Replacements in a nanobody designed against TsaE

The target was the tRNA threonylcarbamoyladenosine biosynthesis protein TsaE from Alphaproteobacteria.

Target sequence: MDEPRHDLFRITVETEAGTGRVASALGECLRLGDCVLLQGDLGAGKTAFARALIRSLAGDAQLIVPSPTFTLSQIYDLPDFALTHFDLYRLGEAEDVFDLGWDDARADGVTLVEWPERLGSLAPPTALLVRLDAIGGRDNEINEAEGRQICLCGNAGWKPRLELNFS

Starting nanobody, numbered sequentially: EVQLVESGGGLVQAGGSLGLSCSASGLIFSIVIMGWYRQAPGKQREFVARISRYGRTRYADTVKGRFTISRDNAKNTVYLQMNSLKPEDTAVYYCSSQLNNGEKYWGQGTLVTVSS

Modelled complex:
Amino acid sequence: MDEPRHDLFRITVETEAGTGRVASALGECLRLGDCVLLQGDLGAGKTAFARALIRSLAGDAQLIVPSPTFTLSQIYDLPDFALTHFDLYRLGEAEDVFDLGWDDARADGVTLVEWPERLGSLAPPTALLVRLDAIGGRDNEINEAEGRQICLCGNAGWKPRLELNFS
Amino acid sequence: EVQLVESGGGLVQAGGSLGLSCSASGLIFSIVIMGWYRQAPGKQREFVARISRYGRTRYADTVKGRFTISRDNAKNTVYLQMNSLKPEDTAVYYCSSQLNNGEKYWGQGTLVTVSS
Repeated sequence: MDEPRHDLFRITVETEAGTGRVASALGECLRLGDCVLLQGDLGAGKTAFARALIRSLAGDAQLIVPSPTFTLSQIYDLPDFALTHFDLYRLGEAEDVFDLGWDDARADGVTLVEWPERLGSLAPPTALLVRLDAIGGRDNEINEAEGRQICLCGNAGWKPRLELNFS
Repeated sequence: EVQLVESGGGLVQAGGSLGLSCSASGLIFSIVIMGWYRQAPGKQREFVARISRYGRTRYADTVKGRFTISRDNAKNTVYLQMNSLKPEDTAVYYCSSQLNNGEKYWGQGTLVTVSS
């Protein structure tokens, strides 16, 4: 029986810049074939995380990172691998992901998936799940808090890969 | 409008070689991922080879060591050199391009028949 994902690291950040630093640190740990699943409610910071991760992997802090909300995918063809960003919010059936080039994206490099619930059983069991939850105390009067709790959740094989950056 | 036009298909003896080419128009060739896929009668289309804008290649296991994909950005052309052909390589070969928004375009296909 495949071992389920475990909460490996839990990071609290207070700002969007902090969310970006976590994303950049994760980018340093990724390799060809990795799949990162971004989970969280609307407004939880998934797009900010994705943008920071993509910019880190591309080595270009000024890279324009459009949200693929309507196209459902965006490819960043980098020198060492392709990085494919999926936003599956509008995906019809889970199997429609193959029409977006899912198999090629997985084989060509790194995949980053927003709204991974839409994949159902197609979600790779070896993927890293990044869970973002907004943190706001009752006393936060200015705004919904910019604070986030970020859980890095994966199988046991992920822990030694992440320890250097997240211990 | 994106157009992909394959050429070079034909009949070849087992053990022989054949070169395919695909000319692309209506896209910015230097930034797209190009590829070859094939479909044998009664089978699903299958991956053969892909080449990134930087020349990074990936091959299906069934063709590794026998097939070579290459691209010429000045001519907007992708090539597939097929050596040591086997009857199992008989298929319609399709050129593909994939844009950075994920959209794939396909050529009309060129038939390769490998006789024993």

All structures and binding outcomes described here were computed, and none was measured.

1. With Tyr54 to Gly and Gly102 to Ser, predicted binding fell sharply relative to the parent, the starting design. Tyr54 in CDR2 had lain against target Asp77, Leu78 and Pro79, while Gly102 in CDR3 had grazed target Ser73, Ile75 and Leu100. The variant could not be placed reliably. Removing the ring may have cost a supporting surface, but the replacements were not tested separately.

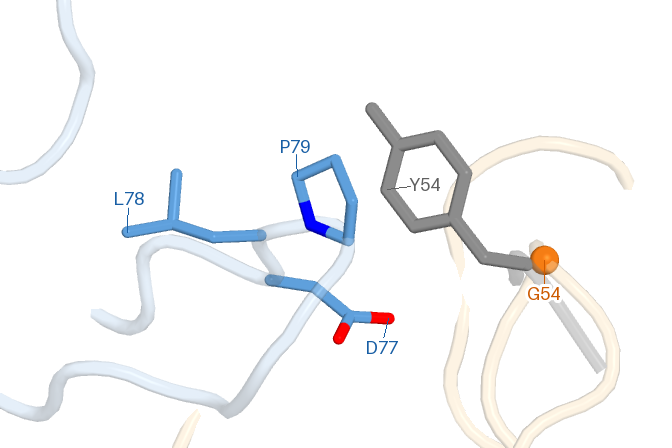
Tyr54 to Gly overlaid on the parent pose beside target Asp77, Leu78 and Pro79, with the old side chain gray, the new orange and the target blue. Here and below, any dashes link polar atoms that lie close in one sampled model; the text follows the consensus of the predictions, so the two can differ.

2. Modelled binding, given Ser52 to Thr and Gly102 to Ser, dropped steeply. Ser52 in CDR2 had only brushed target Asp77. No dependable pose emerged, and the parent's light contacts at these positions did not explain the loss.

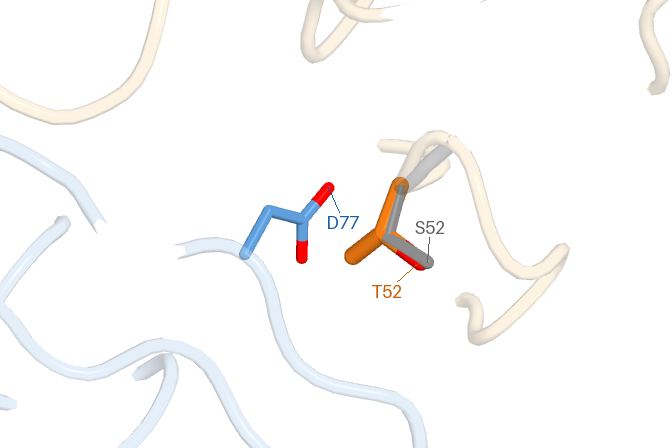
Ser52 to Thr overlaid on the parent pose beside target Asp77.

3. Given Asn101 to Asp, the model expected greatly diminished binding. This CDR3 residue had rested on target Thr71 and hydrogen-bonded through its backbone to Ser73. The variant's position was uncertain. Since aspartate is similar in size to asparagine, a negative charge was perhaps unwelcome against this acidic target.

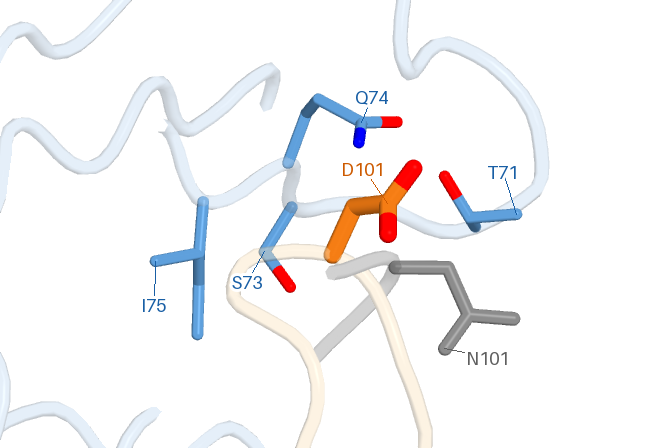
Asn101 to Asp overlaid on the parent pose near target Thr71, Ser73, Gln74 and Ile75.

4. With Tyr54 to Leu and Lys104 to Arg, binding was expected to decrease markedly. The binder's Lys104, in CDR3, had formed a salt bridge with the target's Asp104. Arginine kept the charge, whereas leucine gave up the flat ring that had met target Asp77 to Pro79. With no trustworthy pose, neither replacement could be singled out.

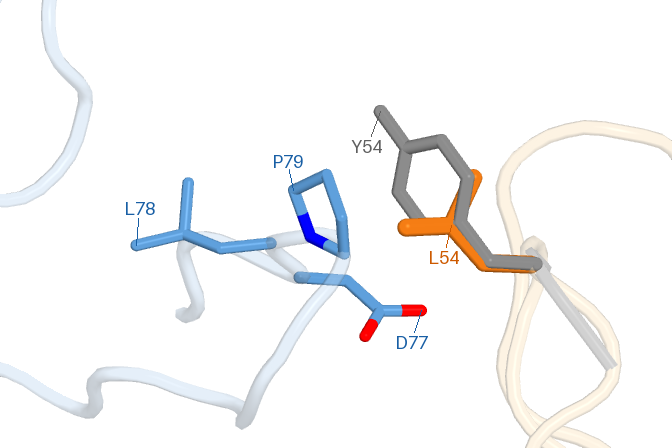
Tyr54 to Leu overlaid on the parent pose beside target Asp77, Leu78 and Pro79.

5. Predicted binding, given Gln98 to Ile, fell substantially. Gln98 in CDR3 had leaned on target Ile75. Although isoleucine might seem a natural partner for that hydrophobic residue, no reliable complex resulted. Its branched, nonpolar side chain may have fitted less well than flexible glutamine.

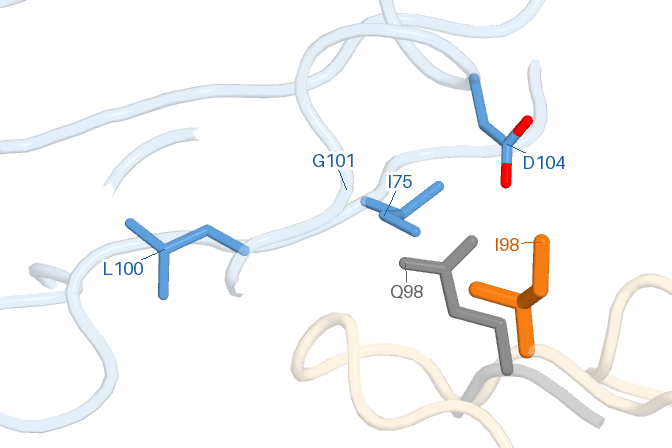
Gln98 to Ile near target Ile75, Leu100, Gly101 and Asp104.

6. Given Phe29 to Ser and Gly102 to Ser, the model expected improved binding, and this variant became the parent. Position 29 in CDR1 made no persistent target contact before or after. Ser102 hydrogen-bonded to target Ser73, which glycine had only grazed. Binder Val32 gained packing against target Ile75, while Ile33 and Arg53 stopped packing against target Asp77 and Asn101 lost its backbone bond to Ser73. The new hydrogen bond plausibly helped, but Ser102 had also been present in variants 1 and 2, so it did not ensure a gain, and Ser29 may have contributed indirectly.

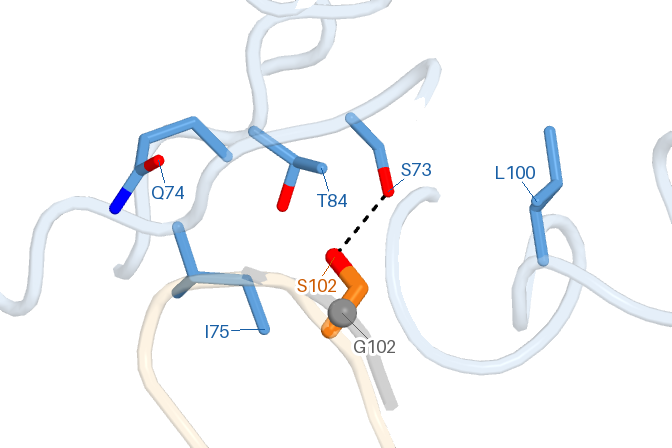
Gly102 to Ser near target Ser73, Gln74, Ile75, Thr84 and Leu100.

7. With Val32 to Glu and Arg50 to Gly, binding was expected to fall far below the parent's. Val32 in CDR1 had contacted target Ile75 and Asp77, and Arg50 in CDR2 had formed salt bridges with target Asp104 and Asp108. The variant had no convincing pose. Adding an acid beside Asp77 and removing the arginine could each have spoiled the charge match.

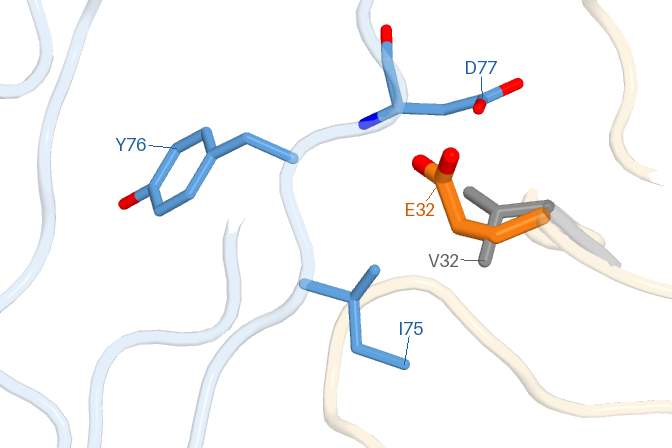
Val32 to Glu overlaid on the parent pose near target Ile75, Tyr76 and Asp77.

8. Modelled binding, given Ile33 to Trp, dropped. Ile33 in CDR1 had scarcely reached target Asp108, whereas tryptophan pressed against both Ala82 and Asp108. However, binder Tyr54 lost its contact with target Pro79, suggesting that the added bulk disturbed the neighbouring CDR2 fit.

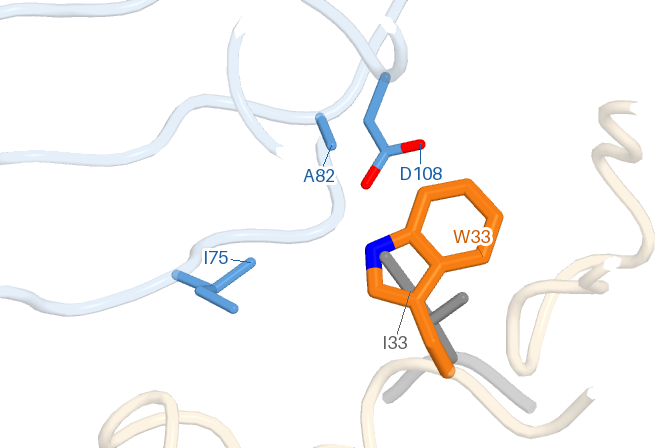
Ile33 to Trp near target Ile75, Ala82 and Asp108.

9. Given Tyr54 to Phe and Leu99 to Val, the model expected much weaker binding. Phe54 retained the packing against target Asp77, Leu78 and Pro79, and Val99 in CDR3 skimmed target Ile75 as leucine had. The contacts therefore did not account for the decline. The missing hydroxyl or a change in CDR3 shape might have mattered.

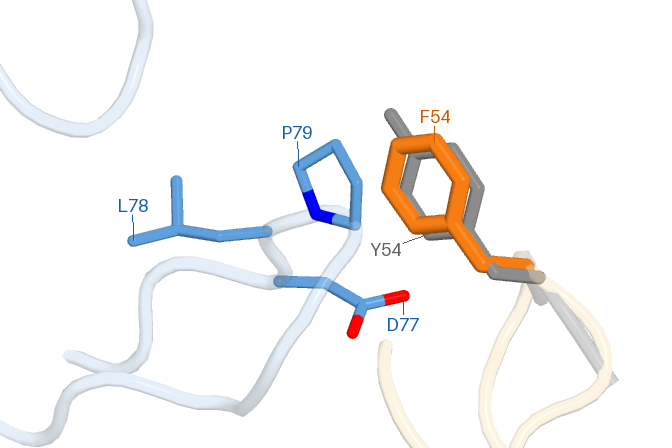
Tyr54 to Phe beside target Asp77, Leu78 and Pro79.

10. With Lys104 to Tyr, binding was expected to increase, and this variant became the parent. The salt bridge to target Asp104 gave way to a hydrogen bond with the same residue, and the tyrosine also settled against target Gly101. Binder Val32 lost its packing against target Ile75. Glycine leaves its backbone exposed, so the ring probably found a close-fitting surface while keeping a polar link to the aspartate.

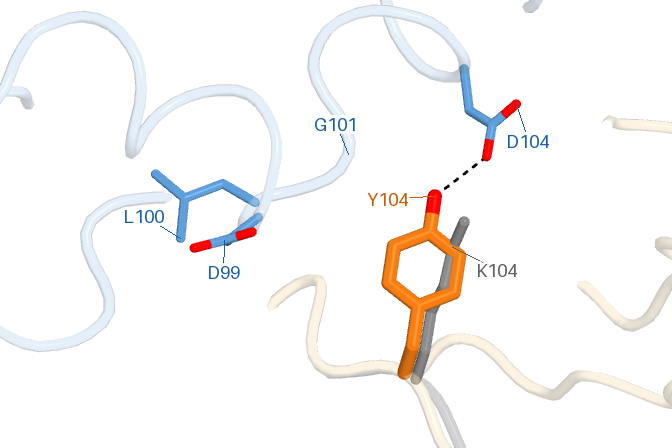
Binder Lys104 to Tyr near target Asp99, Leu100, Gly101 and Asp104.

11. Predicted binding, given Arg56 to Leu, declined. Arg56 in CDR2 had formed a salt bridge with target Asp77, hydrogen-bonded to the Leu78 backbone and lain against Phe81. Leucine packed against target Asp80 and Phe81, and binder Val32 regained contact with target Ile75. These contacts apparently did not compensate for the lost polar interactions.

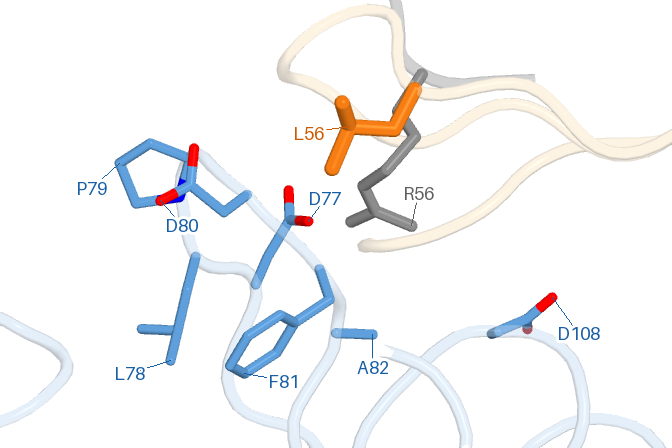
Arg56 to Leu near target Asp77 through Ala82 and Asp108.

12. Given Arg50 to Ile, the model expected severely diminished binding. The arginine's salt bridges to target Asp104 and Asp108 disappeared, leaving isoleucine in only marginal contact with target Ile75. This single replacement suggested that the acidic helix needed a long, positively charged partner here.

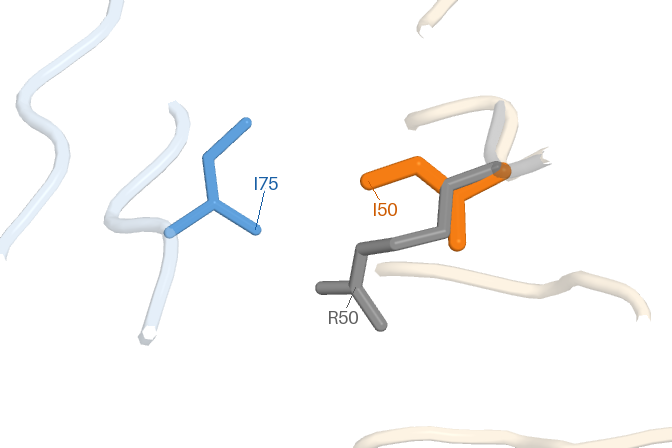
Arg50 to Ile near target Ile75, with the parent overlaid on the new pose.

13. With Arg50 to Val and Asn101 to Lys, binding was expected to decrease greatly. Val50 only grazed target Ile75, and Lys101 left target Thr71 for a faint contact with Ile64. The binder shifted, bringing its Ile33, Tyr37 and Phe47 against target Ile75, Thr71 and Leu100, respectively. Binder Tyr37 and Arg58 lost their bonds to target Asp104, and Arg53 its backbone bond to Asp77. Given variant 12, losing Arg50 could have sufficed to explain the decline.

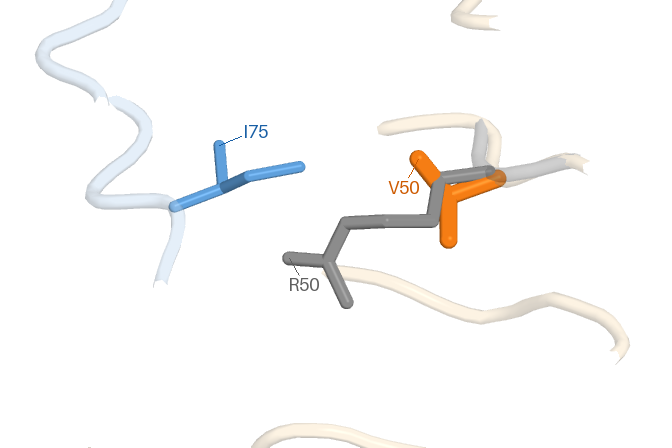
Arg50 to Val near target Ile75, with the parent overlaid on the new pose.

14. Modelled binding, given Val32 to Tyr and Arg56 to Leu, dropped sharply. Both original residues had contacted target Asp77, and the variant could not be positioned with confidence. Leu56 alone had been less damaging, so the bulky Tyr32 probably added to the loss.

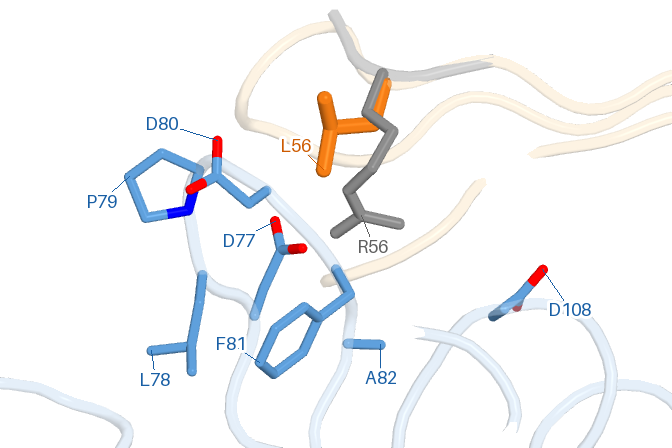
Arg56 to Leu overlaid on the parent pose near target Asp77 through Ala82 and Asp108.

15. Given Arg56 to Trp and Asn101 to Tyr, the model expected far poorer binding. Large aromatic groups replaced the arginine paired with target Asp77 and the small amide resting on target Thr71. No reliable pose was found. Lost charge pairing and crowding were both possible causes.

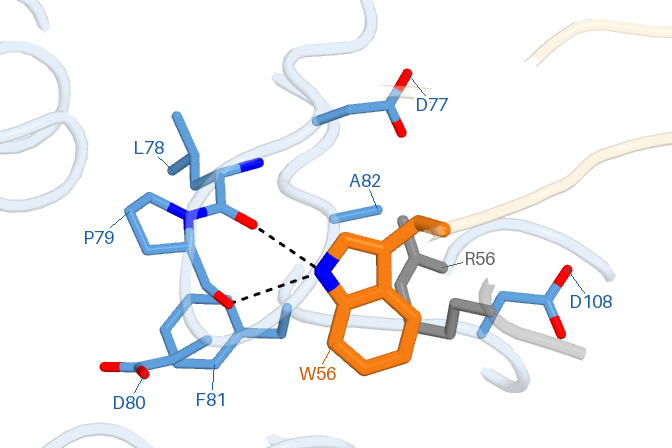
Arg56 to Trp near target Asp77 through Ala82 and Asp108.

Variant 10 was the best overall, carrying Phe29 to Ser, Gly102 to Ser and Lys104 to Tyr. Its predicted binding far exceeded that of the starting design, and its interface was modelled with confidence.

Final sequence: EVQLVESGGGLVQAGGSLGLSCSASGLISSIVIMGWYRQAPGKQREFVARISRYGRTRYADTVKGRFTISRDNAKNTVYLQMNSLKPEDTAVYYCSSQLNNSEYYWGQGTLVTVSS

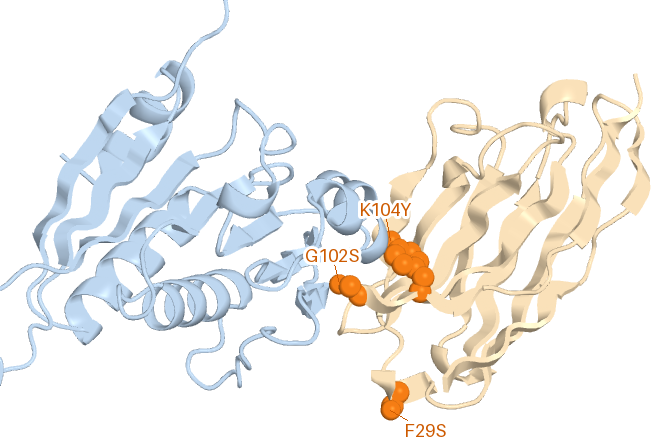
The final complex, with the target pale blue, the binder pale orange and the side chains that differ from the start as orange spheres.

The predictions favored positive and hydrogen-bonding side chains facing the target's aspartates. Binder Arg50 and Arg58 paired with target Asp104 and Asp108, supported by hydrogen bonds from framework Tyr37 and CDR3 Tyr104 to Asp104, with the Tyr104 ring on target Gly101. Around target Asp77, the favored binder residues were arginine at 56, tyrosine at 54 and compact valine at 32, with the Arg53 backbone supplying a hydrogen bond. Along target Thr71 to Ile75, they were uncharged polar residues: Gln98, Asn101, Ser102 and Asn100, whose backbone bonded to Ile75.

The predictions disfavored hydrophobic replacements for Arg50, Arg56 or Gln98, an acid at 101 and tryptophan at 33. Every variant lacking Tyr54 or Val32 also fared poorly, although each carried a second replacement.